# Antibody Fv substitutions against a Leptolyngbya DUF3775 protein

The target is a DUF3775 domain-containing protein from an unclassified Leptolyngbya, and the sequence used may be one domain of it.

Target sequence: MTPATETLTDNSHLLPIANFTDSPQSMALAEKFGDRDLSKLTHTDQSALVLILAKLIYRNHIQKPIDIWEAAEQAIAEDEDQTSDDMGTALGLLEGIDPDDAIGLIQFLVQ

Starting antibody Fv: VH: EVQLEQSGAELMKPGASVKISCKATGYNIMYVIQEWIKQRPGHSLEWIGEIYAGYGYEYYNEKVKGKVTFTADASSNTAYMQLSSLTSEDSAVYYCARYARLKYYWGQGTTLTVSS VL: DIELTQSPATLSVTPGDSVSLSCRASQSVGNTLHWYQQKSHESPRLLIKYAKQLQSGIPSRFSGSGSGTDFTLSINSVETEDFGVYFCQQRYSDPYTFGGGTKLDIK

Predicted structure:
């Protein structure tokens, strides 16, 4: 299905999720919303995920861990109407993500 | 769909112990925080604490420390709250709950009655 | 622990009246104050998050205001389905305490 006119450079500029993390949650997110660029999530959704993952990482470091839902609450509650309906599905796929894997997912999101 | 189904009413004698269950459907109990809330008749809601089982994390309200123990079983997707050394002050409805982005899911409640 | 004081304890009204329910915190909780409705023999139902955010499926006659230590739940033109007990909860710091409740009764 790939057009013959696409260059290898165009297809190789973004790296797949596997280059950043092997977490099952991150793999599921990329499968659902598009590997390499998460094209099926809005830029706002992707920016919100970075905030949410950072909150989860911080809370783990201070030994007061929270789940992905409480991290979302703390990070974007006042702005939750700015994210798409798909954000709930995305957060559900990230349930149980390990903080070390969250770092890799952030690296993927900001590449 | 998310559902929390709690075990049935319990009638207990002072000094006994009881274990209340909360079976979750629609999510993996090991990957989210489960909360427990107490409500005595004619009184307000009292937040008992929470368990994040996948991280081995538990927090208990100081008022219930030593009285309450949280556990979870991954294979049955069920959270448990055990109350020990029961007194009449423990007679209440107990709720399990899950706090989520747009919703706060509550179990139906388990009535515990402690009487001689 | 952060104490939440709700007033009045009971409010008797006729359907169609407008009411305001108060919740005062013993220290600032910012905007992390939530409102719940509990009807007889039911689990609590979340009405408002973060003092002001009306939850999906909750009628627009409900609204919330306040920040810091003083919060208000308002019901414009009470309907018969609104009778029950209303609780505030802070989730600013654990333990996540509830207020004592305001019972909304039919006059």
């Amino acid at each position: 299905m790939t057009p013959a006119t696409e260059t290898l450079t165009d297809n190789s500029h973004l790296l797949p999720i596997a280059n950043f993390t092997d977490s099952p949650q991150s793999m599921a997110l990329a499968e659902k919303f598009g590997d390499r660029d998460l094209s099926k999530l809005t830029h706002t959704d992707q920016s919100a995920l970075v905030l949410i993952l950072a909150k989860l990482i911080y809370r783990n470091h201070i030994q007061k861990p929270i789940d992905i839902w409480e991290a979302a609450e703390q990070a974007i509650a006042e702005d939750e109407d700015q994210t798409s309906d798909d954000m709930g599905t995305a957060l559900g796929l990230l349930e149980g993500i390990d903080p070390d894997d969250a770092i890799g997912l952030i690296q993927f999101l900001v590449q | 769909e998310v559902q929390l189904e709690q075990s049935g009413a319990e009638l207990m004698k002072p000094g006994a112990s009881v274990k209340i269950s909360c079976k979750a459907t629609g999510y993996n109990i090991m990957y989210v925080i489960q909360e427990w809330i107490k409500q005595r008749p004619g009184h307000s809601l009292e937040w008992i604490g929470e368990i994040y089982a996948g991280y081995g994390y538990e927090y208990y309200n100081e008022k219930v420390k030593g009285k309450v123990t949280f556990t979870a079983d991954a294979s049955s997707n069920t959270a448990y709250m055990q109350l020990s050394s029961l007194t009449s002050e423990d007679s209440a409805v107990y709720y399990c709950a899950r706090y989520a982005r747009l919703k706060y899911y509550w179990g139906q409640g388990t009535t515990l009655t402690v009487s001689s | 622990d952060i104490e939440l004081t709700q007033s009045p304890a009971t409010l008797s009204v006729t359907p169609g009246d407008s009411v305001s329910l108060s919740c005062r915190a013993s220290q600032s909780v910012g905007n992390t104050l939530h409102w719940y409705q509990q009807k007889s023999h039911e689990s609590p139902r979340l009405l408002i998050k973060y003092a002001k955010q009306l939850q999906s499926g909750i009628p627009s006659r409900f609204s919330g205001s306040g920040s810091g230590t003083d919060f208000t739940l308002s019901i414009n033109s009470v309907e018969t389905e609104d009778f029950g007990v209303y609780f505030c909860q802070q989730r600013y710091s654990d333990p996540y305490t509830f207020g004592g409740g305001t019972k909304l009764d039919i006059k």

The site is a largely acidic surface of helices and loops. Asp67, Glu70, Glu73, Glu78, Glu80 and Glu95 supply negative charge, while Pro65, Ile66, Trp69 and Pro99 offer nonpolar surface.

Binder residues carry H: for the heavy chain or L: for the light chain, and target residues have no prefix. Numbering is sequential along each chain and follows no antibody scheme. All structures and binding outcomes here are computed, and none is measured. Each step modifies the best design so far.

## Step 1: H:Tyr31 to Met, H:Arg101 to Ile, L:Lys49 to Trp

H:Tyr31 in CDR-H1 rests on Glu95 and Gly96. H:Arg101 in CDR-H3 lies against Trp69 and Met87 and hydrogen-bonds to Thr83 and the Glu80 backbone. Framework residue L:Lys49 forms a salt bridge with Glu73.

This combination is a heavy loser in predicted binding and is dropped. The variant has no reliable placement on the target. Removing two positive charges that face an acidic surface is a plausible cause, though no single substitution can be blamed.

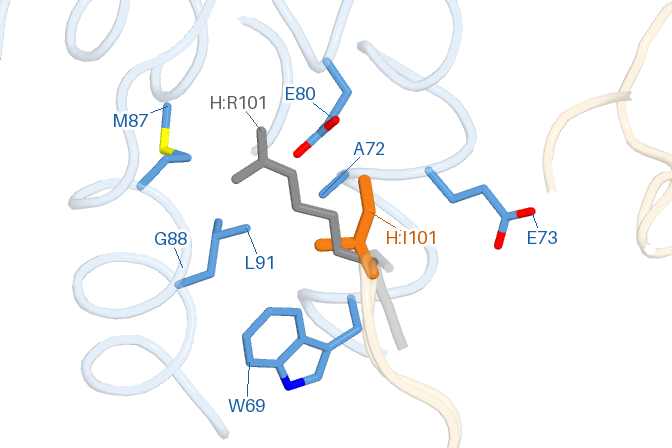
H:Arg101 to Ile is shown near Trp69, Glu80 and Met87, with the old side chain gray, the new one orange and target residues blue. These views use one predicted model apiece and draw its polar contacts as dashes; the text goes by what most predictions agree on, which may be fewer bonds.

## Step 2: H:Ile33 to Tyr, L:Tyr50 to Lys

H:Ile33 in CDR-H1 touches Ile66 and Asp67, with a backbone hydrogen bond to the latter. L:Tyr50 in CDR-L2 covers Glu73 and Ala77 and hydrogen-bonds to the side chain and backbone of Glu73.

With this pair in place, predicted binding is far weaker than for the starting design, which stays. No dependable complex emerges. Tyrosine may be too bulky at H:33, or lysine's charge may be a poor exchange for the ring and hydroxyl of L:Tyr50.

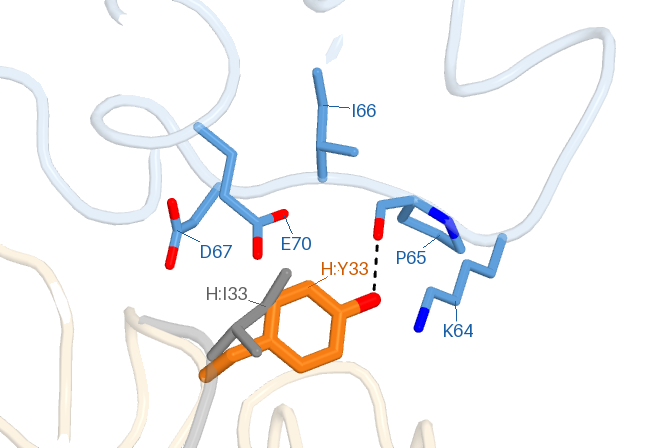
H:Ile33 to Tyr is shown beside Ile66, Asp67 and Glu70.

## Step 3: H:Tyr27 to Gly, H:Tyr57 to Arg

H:Tyr27 in CDR-H1 only grazes Glu95, while H:Tyr57 in CDR-H2 sits against Pro65.

As a variant of the best design so far, this is predicted to be a much weaker binder and is set aside. Its position on the target is uncertain. Glycine may loosen CDR-H1, and arginine gives up an aromatic ring against proline, often a favorable pairing.

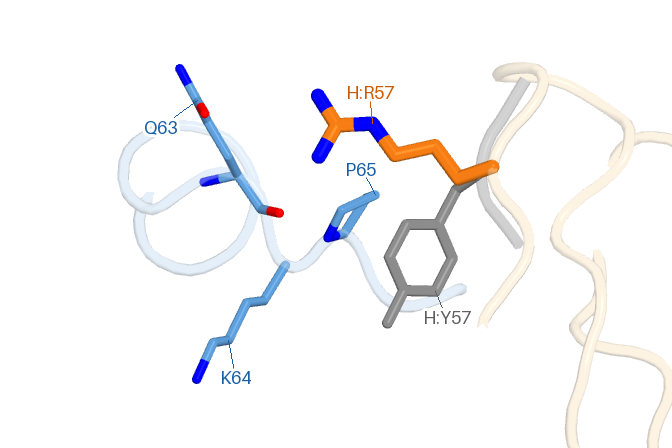
H:Tyr57 to Arg is shown near Gln63, Lys64 and Pro65, with the variant laid onto the earlier design's pose.

## Step 4: H:Tyr31 to Ser, H:Tyr52 to Ser

H:Tyr31 contacts Glu95 and Gly96, and H:Tyr52 in CDR-H2 lies along Pro65, Ile66 and Asp67.

Predicted affinity for this pair is sharply down, and neither substitution is kept. The modelled complex is too uncertain to show contacts. Serine is probably too small to cover the surface these rings occupy, although the two effects cannot be separated.

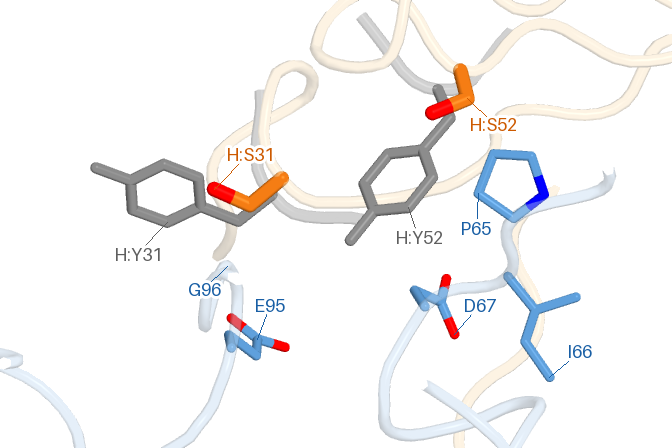
H:Tyr31 to Ser and H:Tyr52 to Ser are shown with Pro65, Ile66, Asp67, Glu95 and Gly96.

## Step 5: H:Tyr27 to Trp

H:Tyr27, with its marginal contact to Glu95, now changes alone.

Once tryptophan is introduced, the Fv is predicted to become a far weaker binder, so tyrosine stays. No trustworthy pose results, and the faint original contact does not explain such a loss. H:Tyr27 may support the shape of CDR-H1 in a way that neither a larger ring nor glycine can.

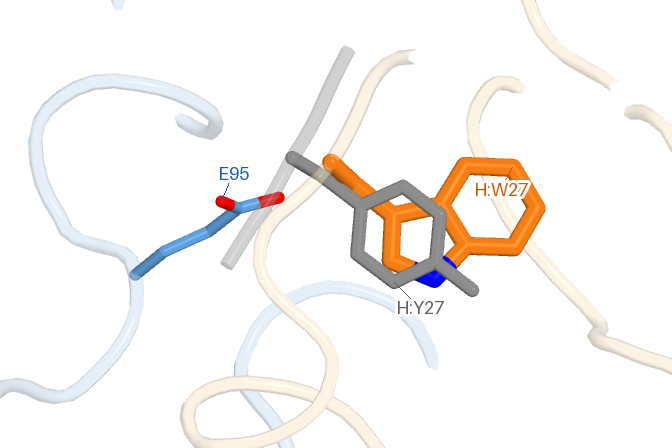
H:Tyr27 to Trp is shown near Glu95.

## Step 6: H:Leu102 to Phe

H:Leu102 in CDR-H3 just brushes Glu80.

This substitution is a winner in predicted binding and is carried forward. H:Phe102 packs against Glu80 and Leu91, and L:Lys49 gains a salt bridge to Glu80. The larger, flat side chain probably fills space against the target's helices that leucine leaves open.

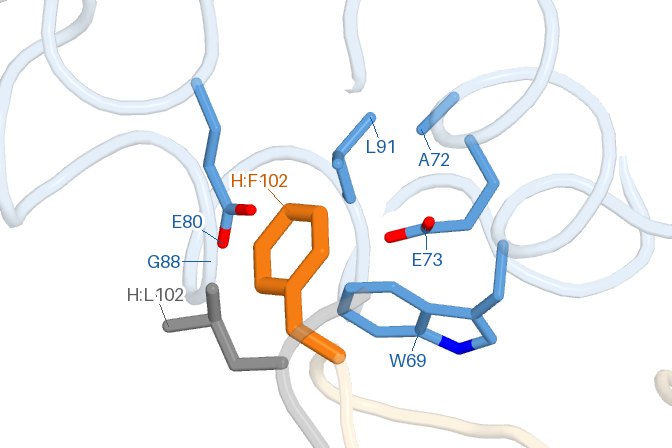
H:Leu102 to Phe is shown among Trp69, Glu73, Glu80 and Leu91.

## Step 7: H:Val32 to Met

H:Val32 in CDR-H1 touches Asp67 and Glu95.

With methionine in place, predicted binding is about the same as for the best design so far, and valine is retained. H:Met32 additionally reaches Trp69, and L:Arg91 gains a salt bridge to Glu73. However, L:Asn31 loses its hydrogen bond to Glu78 and L:Lys49 its bridge to Glu73, so gains and losses may cancel.

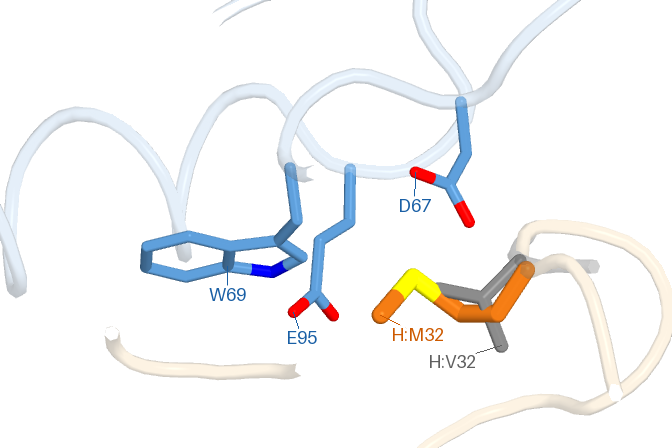
H:Val32 to Met is shown with Asp67, Trp69 and Glu95.

## Step 8: H:Tyr31 to Asn, H:Tyr99 to Pro, L:Asn31 to Asp

H:Tyr31 rests on Glu95 and Gly96. H:Tyr99 in CDR-H3 contacts Trp69 and Glu73 and hydrogen-bonds to the latter. L:Asn31 in CDR-L1 hydrogen-bonds to Glu78.

This variant is predicted to be a far weaker binder than the best design so far and is discarded. It has no well-defined bound position. Proline removes a hydrogen-bonding ring and restricts the backbone, while aspartate puts negative charge near Glu78. Either could contribute.

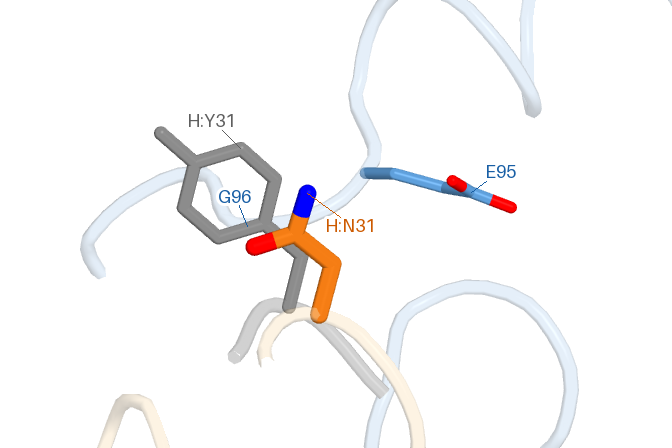
H:Tyr31 to Asn is shown beside Glu95 and Gly96.

## Step 9: H:Arg98 to Lys

H:Arg98, at the base of CDR-H3, forms a salt bridge with Glu95.

Predicted affinity for the lysine variant is flat, and arginine stays. H:Lys98 pairs with Asp67 instead, apparently exchanging one salt bridge for another of similar worth.

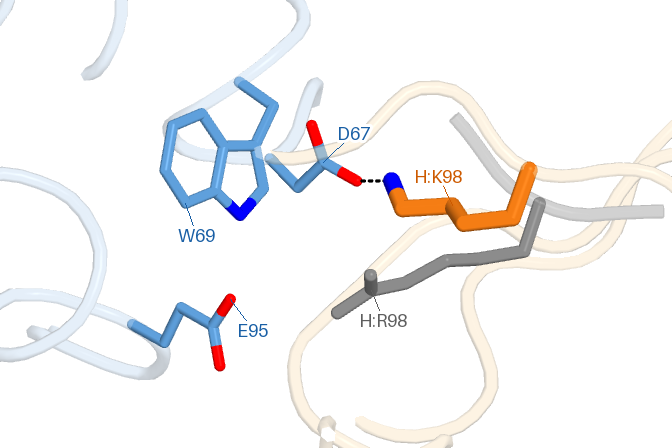
H:Arg98 to Lys is shown with Asp67, Trp69 and Glu95.

## Step 10: H:Tyr31 to Asn, H:Tyr55 to Asn

H:Tyr31 covers Glu95 and Gly96, and H:Tyr55 in CDR-H2 leans on Pro99.

Once both asparagines are introduced, the Fv is expected to bind more weakly, and the pair is dropped. H:Asn31 keeps the same partners, while H:Asn55 touches Pro65 in place of Pro99. H:Glu35 and H:Glu50 now lie close to Glu70. Reduced packing and repulsion between these acids may account for the loss.

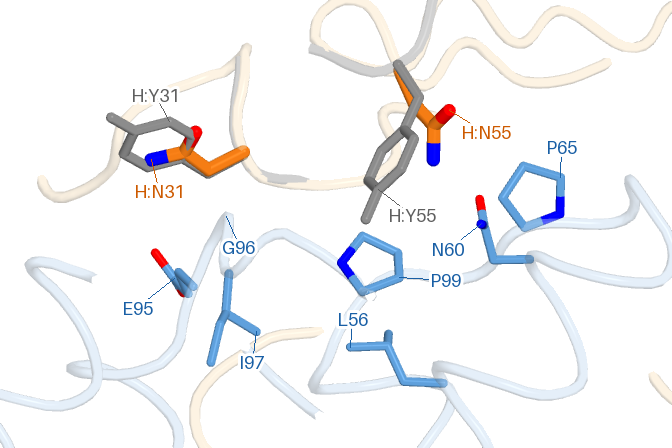
H:Tyr31 to Asn and H:Tyr55 to Asn are shown near Pro65, Glu95, Gly96 and Pro99.

## Step 11: H:Arg98 to His

H:Arg98, the salt-bridge partner of Glu95, changes to a shorter and mostly uncharged residue.

This substitution counts as neutral for predicted binding and is not adopted. H:His98 only skims Asp67 and Trp69, and H:Phe102 loses contact with Leu91. Since arginine, lysine and histidine fare alike, a salt bridge from this position probably adds little.

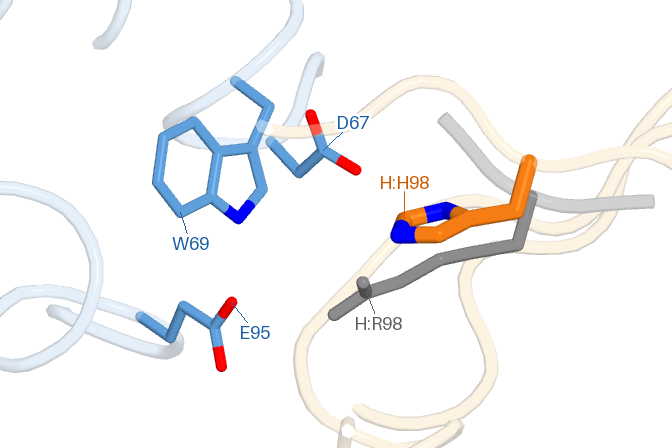
H:Arg98 to His is shown with Asp67, Trp69 and Glu95.

## Step 12: H:Ile33 to Thr, H:Phe102 to Trp, L:Gln55 to Leu

H:Ile33 lies against Ile66 and Asp67, with its backbone hydrogen bond to Asp67. H:Phe102 touches Glu80 and Leu91. L:Gln55 in CDR-L2 has no consistent target contact.

With all three in place, predicted binding is far stronger than for the best design so far, and all are carried forward. H:Thr33 keeps the backbone bond and adds hydrogen bonds to Asp67 and Glu70. H:Trp102 spreads across Ala72, Glu73, Ile76, Glu80 and Leu91, while L:Leu55 makes no steady contact.

Elsewhere, H:Tyr57 gains Lys64, but H:Glu35 and H:Glu50 approach the like-charged Glu70. Contacts also lapse between H:Tyr99 and Trp69, L:Lys49 and Glu73, and L:Gln53 and the Ala77 backbone. A small hydroxyl among acids and a broader ring on the helices probably outweigh these costs, though each substitution's share is unknown.

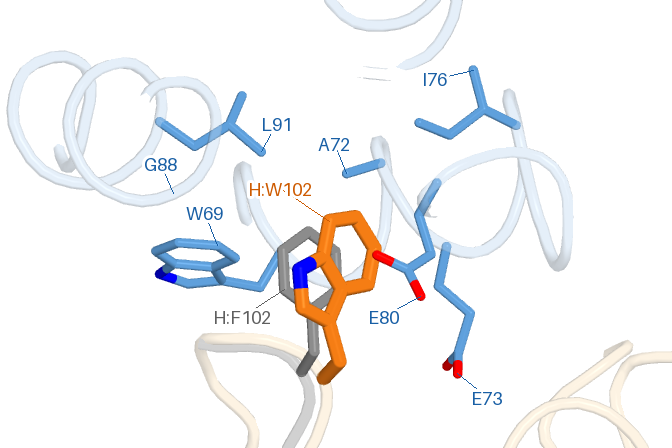
H:Phe102 to Trp is shown among Ala72, Glu73, Ile76, Glu80 and Leu91.

## Step 13: L:Thr32 to Asp, L:Tyr92 to Phe

L:Thr32 in CDR-L1 sits against Glu73, and L:Tyr92 in CDR-L3 lightly touches Gln74.

As a variant of the best design so far, this is a much weaker predicted binder and is not kept. Neither new residue holds a target contact. L:Lys49 regains its bridge to Glu73, but H:Thr33 loses its packing and side-chain hydrogen bond with Asp67, and L:Asn31 leaves Glu78. Repulsion between L:Asp32 and Glu73 is a likely cause, though the lost tyrosine hydroxyl may also matter.

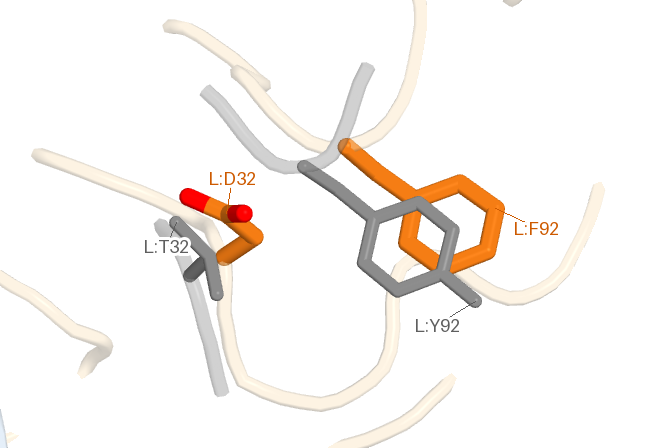
L:Thr32 to Asp and L:Tyr92 to Phe are shown with the old binder laid onto the new pose and no target residue close enough to draw.

## Step 14: L:Lys49 to Asn

L:Lys49 forms a salt bridge with Glu80 in the best design so far.

Predicted affinity falls steeply with asparagine, so lysine stays. L:Asn49 has no stable target contact, and H:Trp102 loses Ile76 and Glu80. New hydrogen bonds from H:Tyr31 and L:Asn31 to the backbones of Gly96 and Ala77 do not compensate, nor does separating H:Glu35 from Glu70. The long, positive lysine probably both attracts Glu80 and helps hold it against the tryptophan.

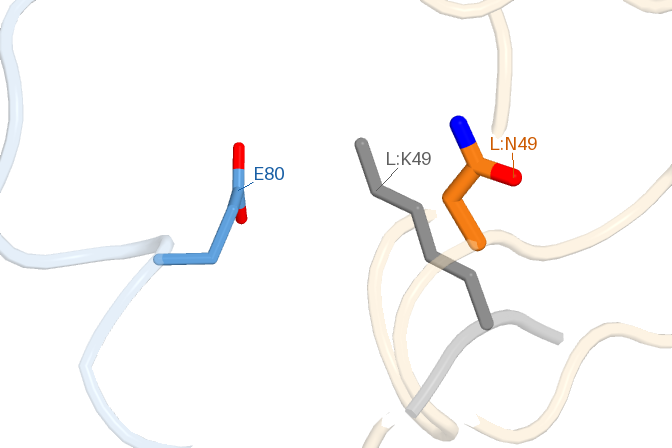
L:Lys49 to Asn is shown near Glu80.

## Step 15: H:Tyr31 to Asn, H:Tyr55 to Arg, H:Tyr99 to Pro

H:Tyr31 contacts Glu95 and Gly96, and H:Tyr55 now rests on Asn60 and Pro65. H:Tyr99 lies against Glu73 and hydrogen-bonds to it.

Once these substitutions are introduced, the Fv becomes a weaker binder in the prediction, and they are set aside. H:Asn31 retains both partners, while H:Arg55 touches Pro65 and Pro99 and forms a salt bridge with Asp98. H:Pro99 merely grazes Trp69, H:Trp102 loses Ala72 and Ile76, and L:Tyr50 loses a hydrogen bond to Glu73. These clustered losses suggest that proline disturbs CDR-H3 and its neighbors.

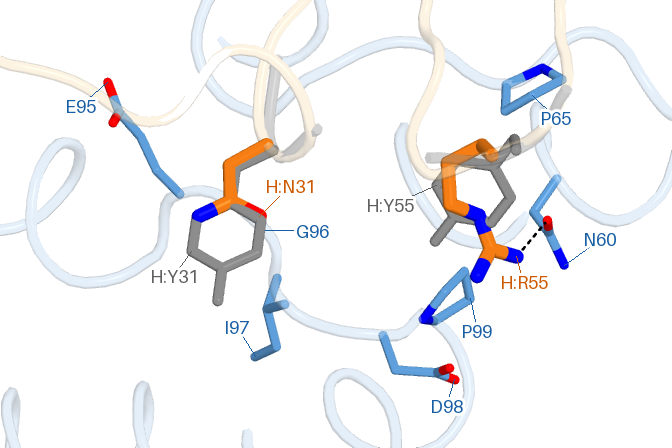
H:Tyr55 to Arg and H:Tyr31 to Asn are shown near Pro65, Glu95, Gly96, Asp98 and Pro99.

## Step 16: H:Val32 to Leu, H:Trp102 to Phe

H:Val32 touches Asp67 and Glu95, and H:Trp102 spans Ala72, Glu73, Ile76, Glu80 and Leu91.

This pair is a loser in predicted binding by a wide margin and is dropped. Both new residues reach Trp69, and H:Arg98 gains a bridge to Asp67, but H:Phe102 misses Ala72, Glu73 and Ile76. H:Thr33 loses its packing with Asp67 and its hydrogen bond to Glu70, and H:Tyr57 leaves Lys64. Methionine's earlier tolerance at H:32 points toward the smaller ring as the main cause, although leucine may contribute.

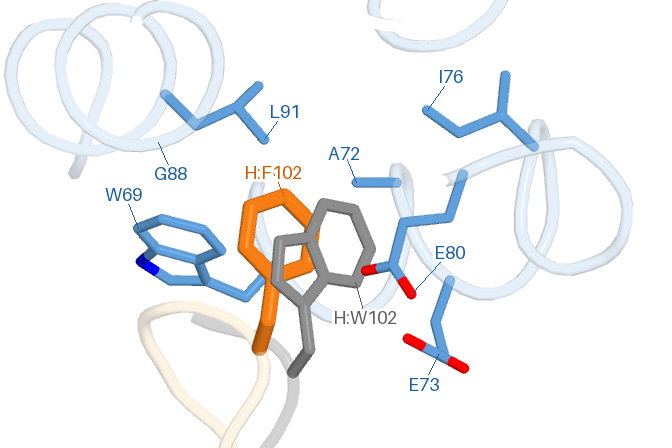
H:Trp102 to Phe is shown among Trp69, Ala72, Glu73, Ile76, Glu80 and Leu91.

## Step 17: H:Tyr31 to Asn, H:Tyr55 to Arg

H:Tyr31 lies on Glu95 and Gly96, and H:Tyr55 on Asn60 and Pro65.

With this pair in place, predicted binding is stronger than for the best design so far, and both are kept. H:Asn31 holds its contacts and adds a backbone-to-backbone hydrogen bond with Gly96. H:Arg55 lies against Pro65 and Pro99, hydrogen-bonds to the Ile97 backbone and forms a salt bridge with Asp98. H:Thr33 also gains packing against Glu70.

Arginine probably offers the reach and charge that H:Asn55 lacks in step 10, though the backgrounds differ and neither substitution is tested alone. This variant differs from that of step 15 only at H:99, which identifies proline as the cause of that predicted loss.

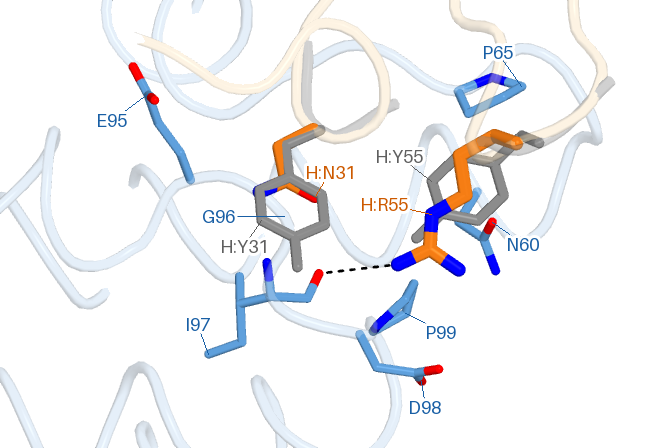
H:Tyr55 to Arg and H:Tyr31 to Asn are shown with Pro65, Glu95, Gly96, Ile97, Asp98 and Pro99.

## The resulting design

The design from step 17 is the best overall and is predicted to bind far more strongly than the start. It carries H:Tyr31 to Asn, H:Ile33 to Thr, H:Tyr55 to Arg, H:Leu102 to Trp and L:Gln55 to Leu, and its interface is modelled with confidence.

Final sequence: VH: EVQLEQSGAELMKPGASVKISCKATGYNIMNVTQEWIKQRPGHSLEWIGEIYAGRGYEYYNEKVKGKVTFTADASSNTAYMQLSSLTSEDSAVYYCARYARWKYYWGQGTTLTVSS VL: DIELTQSPATLSVTPGDSVSLSCRASQSVGNTLHWYQQKSHESPRLLIKYAKQLLSGIPSRFSGSGSGTDFTLSINSVETEDFGVYFCQQRYSDPYTFGGGTKLDIK

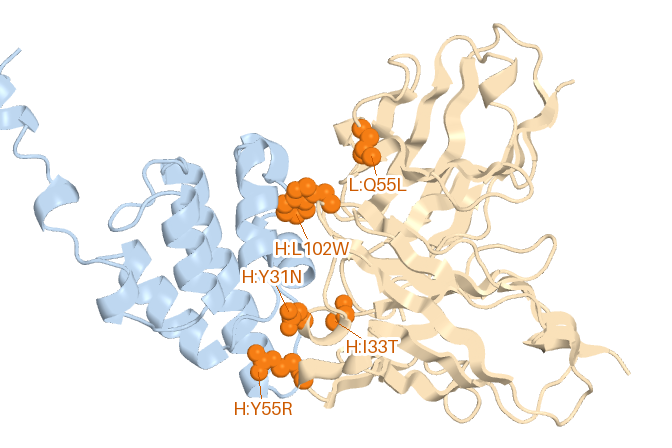
The whole final complex is shown with the target pale blue, the binder pale orange and the side chains that differ from the start as orange spheres.

## What this target wants from a binder

The predictions favor a large aromatic residue at H:102. Phenylalanine improves on leucine, and the best designs use tryptophan, which covers Ala72, Glu73, Ile76 and Leu91 and can hydrogen-bond to Glu80. Nearby, H:Ala100 and H:Arg101 lie against Trp69, while H:Tyr52 and H:Tyr57 cover the loop around Pro65.

Around this packing, they favor positive charges and hydrogen-bond donors that reach particular acids: lysine at L:49 for Glu80, arginine at H:55 for Asp98 (introduced alongside H:Asn31), and a small hydroxyl at H:33 for Asp67 and Glu70. Glu73 is held by H:Tyr99, L:His34, L:Tyr50 and L:Arg91. Charge does not matter equally everywhere, since H:98 accepts histidine with little predicted change.

The clearest substitutions to avoid are L:Lys49 to Asn, H:Tyr99 to Pro and H:Tyr27 to Trp, even though H:Tyr27 hardly meets the target. With less certainty, because they appear only in combinations, the predictions also disfavor aspartate at L:31 or L:32 and the replacement of H:Tyr52, H:Tyr57, H:Arg101 or L:Tyr50.